# Mutating an antibody Fv against a RelE/ParE family toxin

The binder covered a mostly helical surface near the N-terminus of the target sequence, a type II toxin-antitoxin system RelE/ParE family toxin. Leucine, valine and isoleucine side chains lay there alongside glutamines and charged residues.

Target sequence: MLRELLRLPRPVVERIQQTVESLSLDPRPPGAKKLTAREGYRVRVGNYRILYLVEDKSKLVRIYRLGDRKDVYR

Starting Fv: VH: QVQLVQSGAEVKKPGASVKVSCKGSGYDFRFWYMHWVRQAPGQRLEWIGEIQPHKGETKYNQKFKGRVTLTVDISASTAYMELSSLRSEDTAVYYCARDFLLLFASLDIWGQGTLVTVSS VL: DVVMTQSPLSLPVTPGEPASISCRSSQSIPPGDHDNVLNWYLQKPGQSPQLLIYGISNRWWGVPDRFSGSGSGTDFTLKISRVEAEDVGVYYCMQKNKTSVTFGQGTKVEIK

The predicted pose of the binder on its target:
Amino acid sequence: MLRELLRLPRPVVERIQQTVESLSLDPRPPGAKKLTAREGYRVRVGNYRILYLVEDKSKLVRIYRLGDRKDVYR
Amino acid sequence: QVQLVQSGAEVKKPGASVKVSCKGSGYDFRFWYMHWVRQAPGQRLEWIGEIQPHKGETKYNQKFKGRVTLTVDISASTAYMELSSLRSEDTAVYYCARDFLLLFASLDIWGQGTLVTVSS
Amino acid sequence: DVVMTQSPLSLPVTPGEPASISCRSSQSIPPGDHDNVLNWYLQKPGQSPQLLIYGISNRWWGVPDRFSGSGSGTDFTLKISRVEAEDVGVYYCMQKNKTSVTFGQGTKVEIK
Repeated sequence: MLRELLRLPRPVVERIQQTVESLSLDPRPPGAKKLTAREGYRVRVGNYRILYLVEDKSKLVRIYRLGDRKDVYR
Repeated sequence: QVQLVQSGAEVKKPGASVKVSCKGSGYDFRFWYMHWVRQAPGQRLEWIGEIQPHKGETKYNQKFKGRVTLTVDISASTAYMELSSLRSEDTAVYYCARDFLLLFASLDIWGQGTLVTVSS
Repeated sequence: DVVMTQSPLSLPVTPGEPASISCRSSQSIPPGDHDNVLNWYLQKPGQSPQLLIYGISNRWWGVPDRFSGSGSGTDFTLKISRVEAEDVGVYYCMQKNKTSVTFGQGTKVEIK
């Protein structure tokens, strides 16, 4: 995941940081979508998608995939 | 542009307190940890502590625990460092610096520094 | 507490020549997690520190590729392949773990 982030423009990575941290306050914001073909949720940051799992009992969010919208679901 | 702008220089007497402010702009202040670091004349950088703005959770260098308090005002996008019982050894430039946790790139943006002089 | 020790403390260089700065930690620094961080900073004269290298070897955005970091365990190195006039200042290594952040003494790089 770090290698993928290093290839992105700095402003995009900063938005991703803010989005990821905001999920700790609200793991299911209005823009989140529950995935049907795999576990978890996705949120959008421009053309990028963040796929994550929510452990409601512990209030933990785990990011497991980040990518361009056309590639991230492969 | 992301910026951290600090309050102006201060001159204090021994035993007084000082409160330095650090205003963040160009980013969402809530979601980035803030650190405080100082540098006495001719000395190395010395970490004071960190604060998570939206939770208010703090971590302090044990050297300063009991004398330092870190706080934030979310609505003003401003972090504060208060140091009490000042002594001449506390004369230093005090910096705030942001933490880019996602990249493990701590202290990525620094404020301009605030000179605090403690003299009788 | 982790003690960070830099050498040399003063490094006069000729422009165009390489430079190398050593940083030794009193405890091993495991690679690759946010609880154990090894970074390098440059403080140019009259300025705030600026991040150069994070996570031992990753250049920050806008940092020229003449800067490189390496190392493992307790021994870390910052190299400048060809020193330029704008590279003068004090270089610091830094570690962050779960409890604290500590910096090296600094290495003053200047043109001779």

All structures and outcomes were computed by comparing predicted interfaces, and none was measured. Binder residues carry HC (heavy chain) or LC (light chain), and unprefixed residues belong to the target. Numbering is sequential along each chain. Each design was built on the incumbent, the best design up to that point, and compared with it.

## Design 1: HC D28P

As a result of HC D28P, predicted affinity fell sharply. In CDR-H1, the aspartate had rested against Q18 and formed a backbone hydrogen bond with it. The variant could not be placed reliably on the target. Proline lacks an amide hydrogen and restricts the backbone, so it may have distorted the loop.

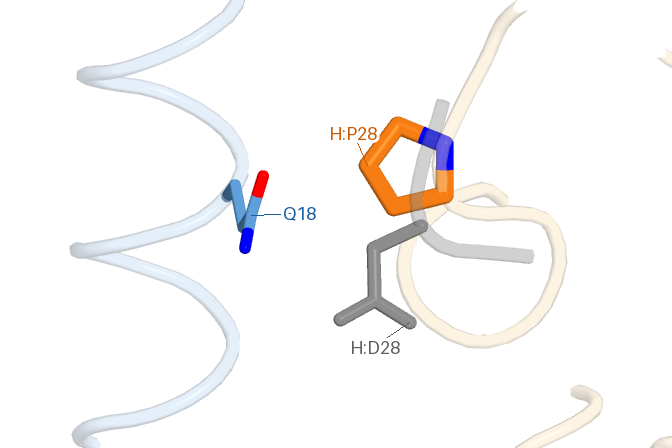
HC D28P beside Q18, with the old side chain in gray, the new one in orange and target residues in blue. Each close-up shows one of several predicted models, with close polar atoms joined by dashes; the text goes by what most predictions agree on, which may be fewer bonds.

## Design 2: HC F31R

For the HC F31R variant, binding was expected to be weaker than the incumbent's. This CDR-H1 phenylalanine had lain across Q18, E21, S22 and L25, with a backbone hydrogen bond to Q17. The variant's placement was uncertain, but a flexible, charged arginine probably replaced the flat, nonpolar ring poorly, even with E21 nearby.

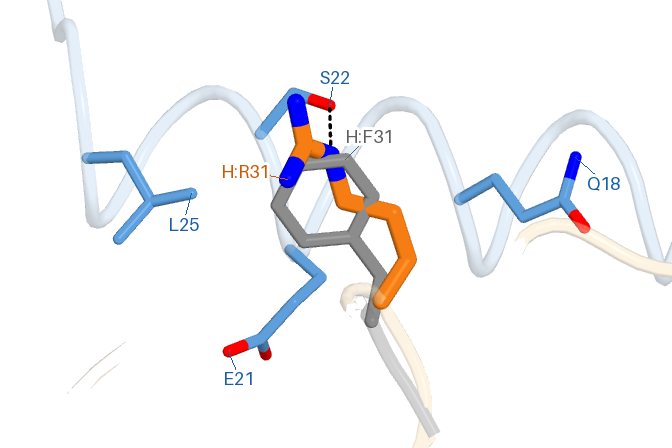
HC F31R with target Q18, E21, S22 and L25.

## Design 3: HC Y27T

For this binder, HC Y27T was predicted to hinder binding. The CDR-H1 tyrosine had only grazed Q18, whereas threonine pressed against it and formed a hydrogen bond. Contacts appeared elsewhere too, but HC F31 lost its backbone bond to Q17, and HC W32 lost its packing against E14 and Q17. The tyrosine may have braced the loop for those neighbors.

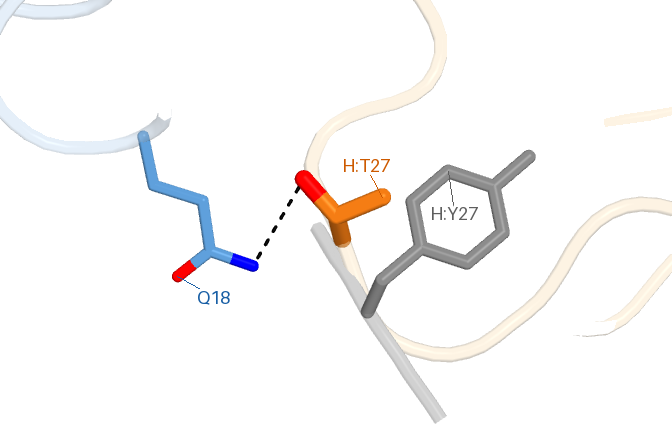
HC Y27T next to target Q18.

## Design 4: HC W32Y

With HC W32Y, modelled affinity decreased. The CDR-H1 tryptophan had covered E14, Q17 and Q18 and hydrogen-bonded to Q18. Tyrosine still touched the glutamines, but lost the Q18 bond and met E14 through a hydrogen bond instead of packing. The broader indole apparently fitted this stretch of helix better.

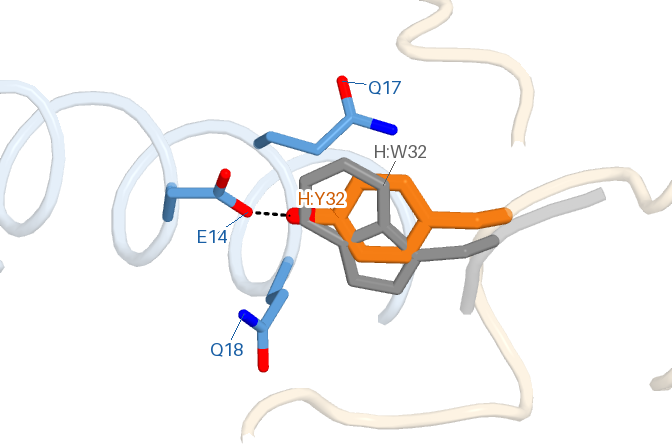
HC W32Y with target E14, Q17 and Q18.

## Design 5: HC L103K

The HC L103K variant was expected to bind far more weakly than the incumbent. This CDR-H3 leucine had nestled among L2, L5 and V13, and with lysine no dependable binding arrangement emerged. The likely cost was burying a charge in a hydrophobic patch.

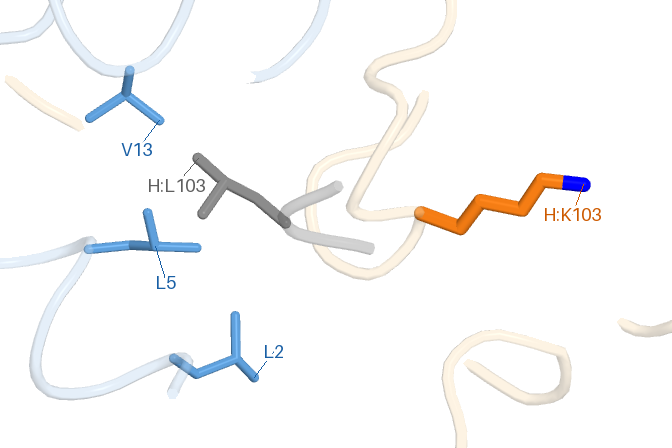
HC L103K laid onto the earlier design's pose, with target L2, L5 and V13.

## Design 6: HC R98I

HC R98I severely hindered predicted binding. At the base of CDR-H3, the arginine had formed a salt bridge with E14 while lying near the like charge of R10. The modelled complex was too uncertain to read. Isoleucine removed the charge and introduced a branch close to the backbone, either of which could have mattered.

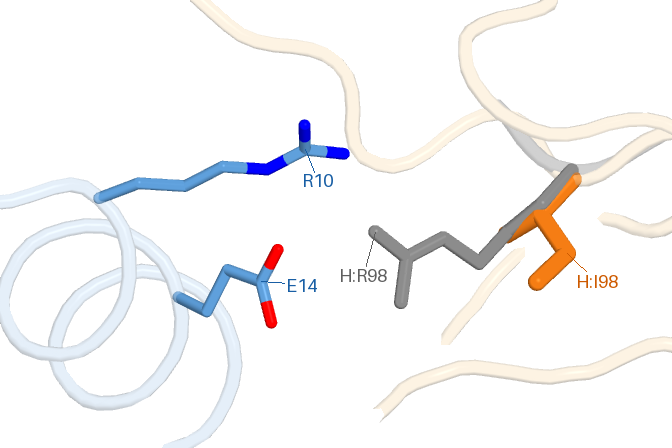
HC R98I overlaid on the earlier design's pose, with target R10 and E14.

## Design 7: HC R98H

As a result of HC R98H, computed affinity dropped steeply, and the variant found no convincing position on the target. Histidine is shorter than arginine and mostly neutral. Together with the isoleucine result, this suggested that the site near E14 needed length or positive charge beyond mere polarity.

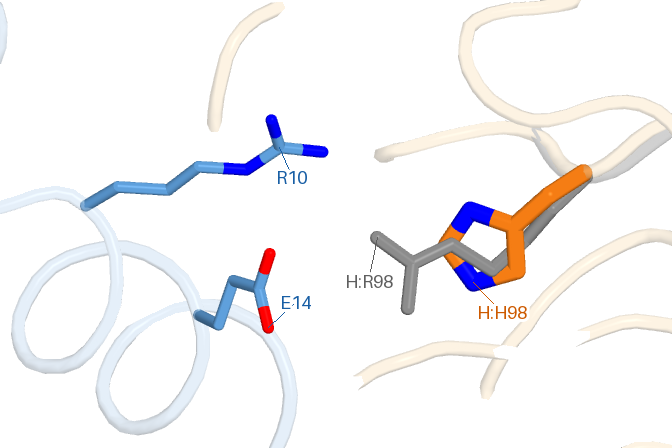
HC R98H placed on the earlier design's pose, beside target R10 and E14.

## Design 8: HC L102E

For HC L102E, expected binding was much weaker than the incumbent's. The CDR-H3 leucine had contacted L5, I16 and Q17, with a backbone hydrogen bond to Q17. The new contacts could not be assigned reliably, though a carboxylate would plausibly be costly against L5 and I16. The starting Fv remained the incumbent.

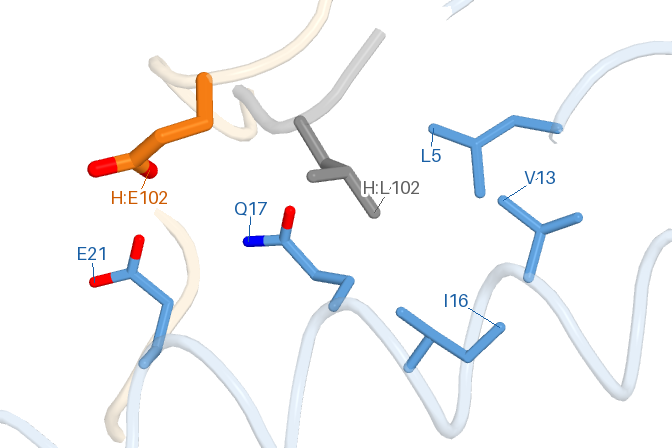
HC L102E laid onto the earlier design's pose, with target L5, V13, I16, Q17 and E21.

## Design 9: HC Q52R

For this binder, HC Q52R helped predicted binding and was carried forward. The CDR-H2 glutamine had scarcely reached E21. Arginine formed a salt bridge with it and a hydrogen bond to S24, and HC H54 gained contacts with the same residues. The longer, positive side chain seemed to secure this end of the helix, outweighing the loss of HC D108's salt bridge to R10 and LC W61's contact with V13.

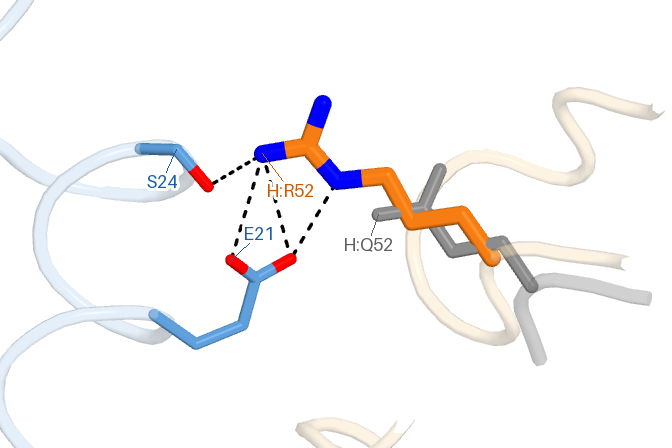
HC Q52R with target E21 and S24.

## Design 10: HC L102D

With HC L102D, predicted affinity decreased greatly. The leucine had sat against L5, I16 and Q17, and the aspartate variant gave no trustworthy complex. Acids of either length had now fared badly here, which pointed to a preference for a nonpolar side chain.

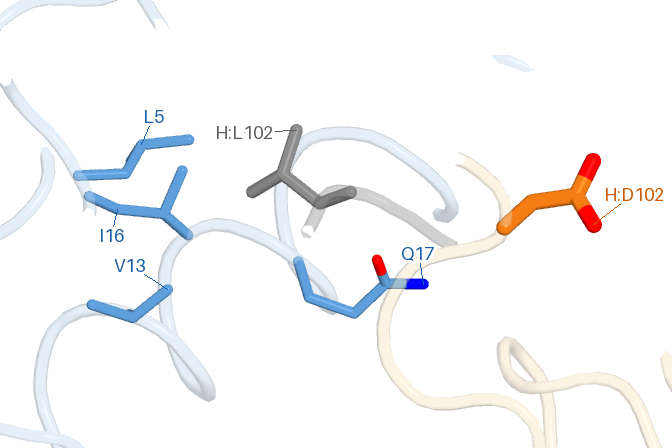
HC L102D overlaid on the earlier design's pose, with target L5, V13, I16 and Q17.

## Design 11: HC D28A

The HC D28A variant was expected to bind more weakly than the incumbent. Alanine still touched Q18, but the backbone hydrogen bond disappeared, as did HC W32's bond to Q18 and HC H54's packing against S24. Since proline had also lost ground, aspartate may have helped set the shape of CDR-H1.

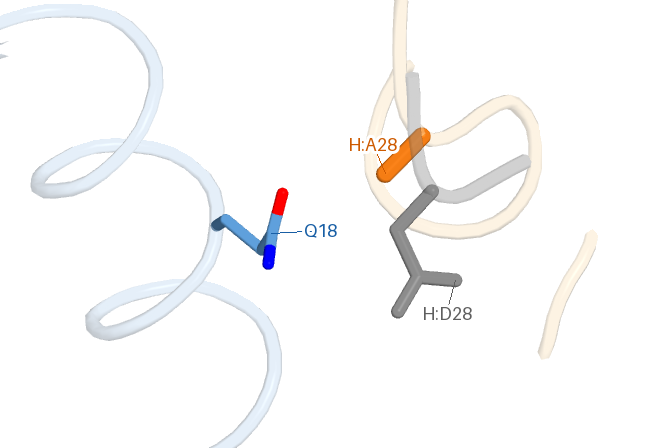
HC D28A beside target Q18.

## Design 12: LC Y54V

LC Y54V helped modelled binding and joined HC Q52R in the incumbent. This framework tyrosine had leaned on L6, whereas valine met L2. HC F100 gained contact with R10, HC L102 reached E21, and HC D108 recovered its salt bridge to R10. Meanwhile, HC D28 let go of Q18 and HC F31 lost its backbone bond to Q17. The smaller side chain perhaps gave CDR-H3 room to settle.

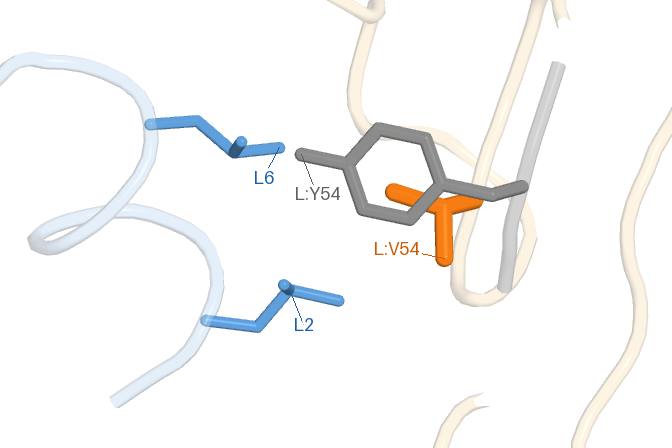
LC Y54V with target L2 and L6.

## Design 13: HC W32L

As a result of HC W32L, computed affinity decreased. Leucine kept no lasting hold on the target, where tryptophan had spanned E14, Q17 and Q18. The salt bridge from HC R98 to E14 also vanished. As with tyrosine, a smaller side chain seemed unable to match the indole's reach and hydrogen bonding.

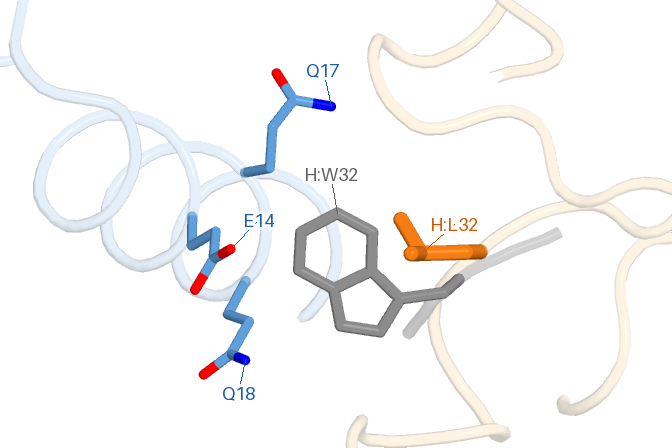
HC W32L with target E14, Q17 and Q18.

## Design 14: HC Y33T

For HC Y33T, expected binding was on par with the incumbent's, and the mutation was not kept. The CDR-H1 tyrosine had only brushed E21, and threonine made no persistent contact. Although HC H54 lost its packing against S24, the tyrosine ring appeared to contribute little.

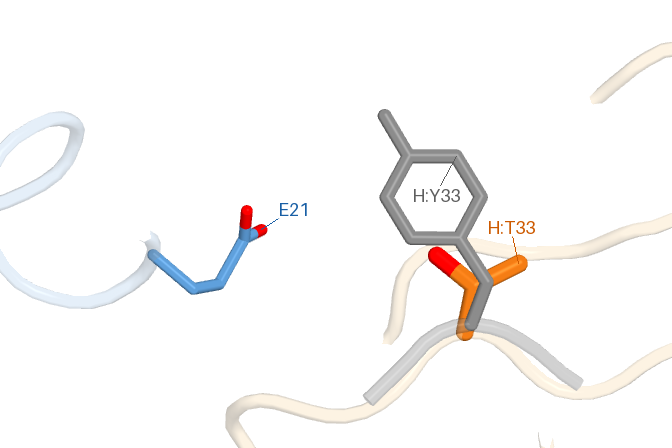
HC Y33T near target E21.

## Design 15: LC W60F

LC W60F was predicted to be binding-neutral, so the incumbent stood. Its CDR-L2 tryptophan lay against L6, and phenylalanine kept that contact while also touching R10. A smaller aromatic ring seemed sufficient here.

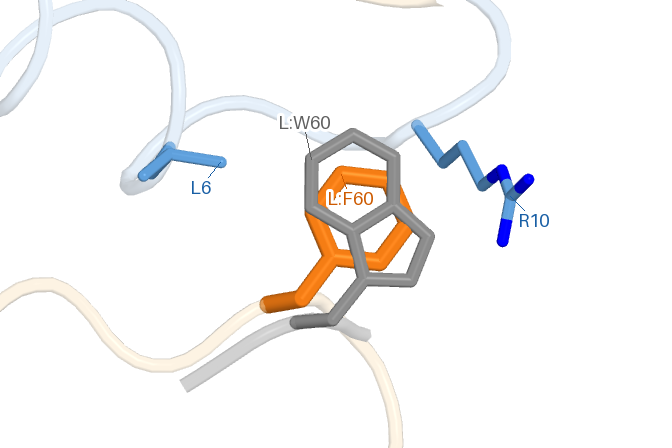
LC W60F with target L6 and R10.

## Design 16: LC W61L

With LC W61L, modelled affinity fell sharply. In the incumbent, this CDR-L2 tryptophan hydrogen-bonded to the backbone of L6 and L8 and lay against L6, R10 and V13. Leucine retained only the R10 contact, and heavy-chain contacts with Q18, S24 and L25 also changed. Lacking the indole's breadth and NH donor, it probably could not anchor the turn between the target's helices.

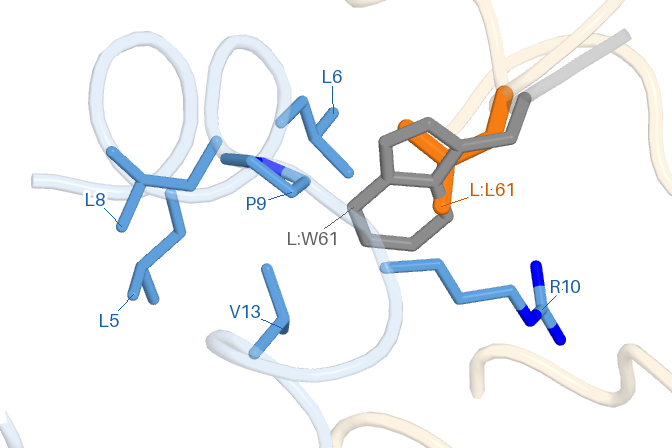
LC W61L with target L5, L6, L8, P9, R10 and V13.

## Design 17: HC R98K

The HC R98K variant was expected to bind about as well as the incumbent, and was not adopted. Lysine made no stable target contact, so arginine's salt bridge to E14 appeared dispensable in this background. Set against isoleucine and histidine, this suggested that a long, positive side chain mattered, perhaps for charge balance or support of CDR-H3. Direct contacts alone did not explain it.

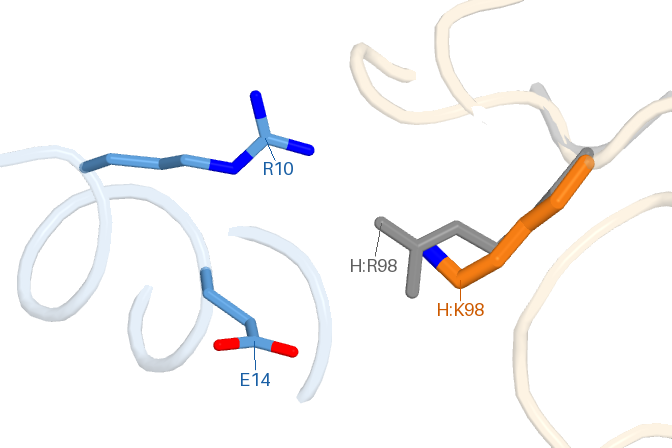
HC R98K with target R10 and E14.

## Design 18: HC L101T

For this binder, HC L101T helped predicted binding and was kept. The CDR-H3 leucine had made only glancing contact with L2, L6, V13 and Q17. Threonine hydrogen-bonded to Q17 through both backbone and side chain. Backbone bonds from HC D28 to Q18 and HC F31 to Q17 returned, HC F100 traded R10 for Q17, and HC L102 left E21. A small hydroxyl-bearing residue apparently organized the polar contacts around Q17.

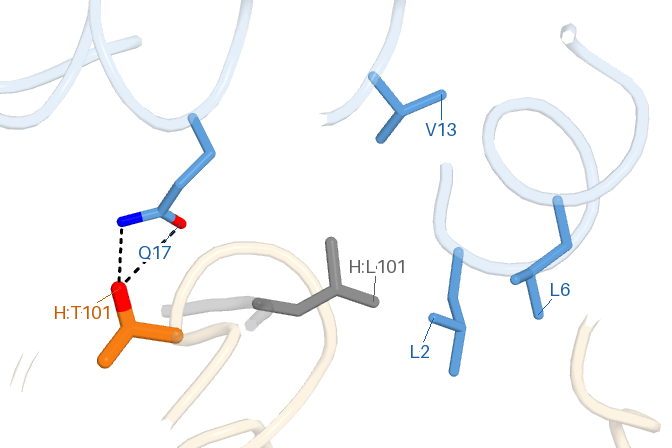
HC L101T with target L2, L6, V13 and Q17.

## HC Q52R + HC L101T + LC Y54V

The best design overall combined HC Q52R + HC L101T + LC Y54V. Its predicted binding was far better than the starting Fv's, and its interface was modelled with confidence.

Final Fv: VH: QVQLVQSGAEVKKPGASVKVSCKGSGYDFRFWYMHWVRQAPGQRLEWIGEIRPHKGETKYNQKFKGRVTLTVDISASTAYMELSSLRSEDTAVYYCARDFTLLFASLDIWGQGTLVTVSS VL: DVVMTQSPLSLPVTPGEPASISCRSSQSIPPGDHDNVLNWYLQKPGQSPQLLIVGISNRWWGVPDRFSGSGSGTDFTLKISRVEAEDVGVYYCMQKNKTSVTFGQGTKVEIK

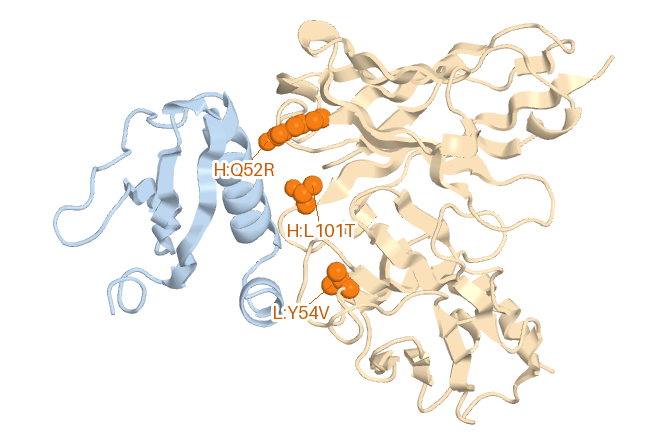
The whole final complex, with the target in pale blue, the binder in pale orange and the side chains that differ from the start as orange spheres.

## What this target wants from a binder

The predictions favored nonpolar cover for L2, L5, V13 and I16, supplied by HC L102 and HC L103, with the compact LC V54 alongside. They also favored large aromatics: HC F31 and HC W32 along the helix from E14 to L25, and LC W61 at the backbone of L6 and L8.

Polar residues did well where they met a matching partner, as HC R52 did at E21 and S24, and HC T101 at Q17. Aspartate was preferred at HC 28, tyrosine at HC 27, and arginine or lysine at HC 98. Threonine at HC 33 and phenylalanine at LC 60 were tolerated.

The predictions argued against acids at HC 102, lysine at HC 103, arginine at HC 31, proline at HC 28, shorter neutral residues at HC 98, and smaller replacements for HC W32 or LC W61.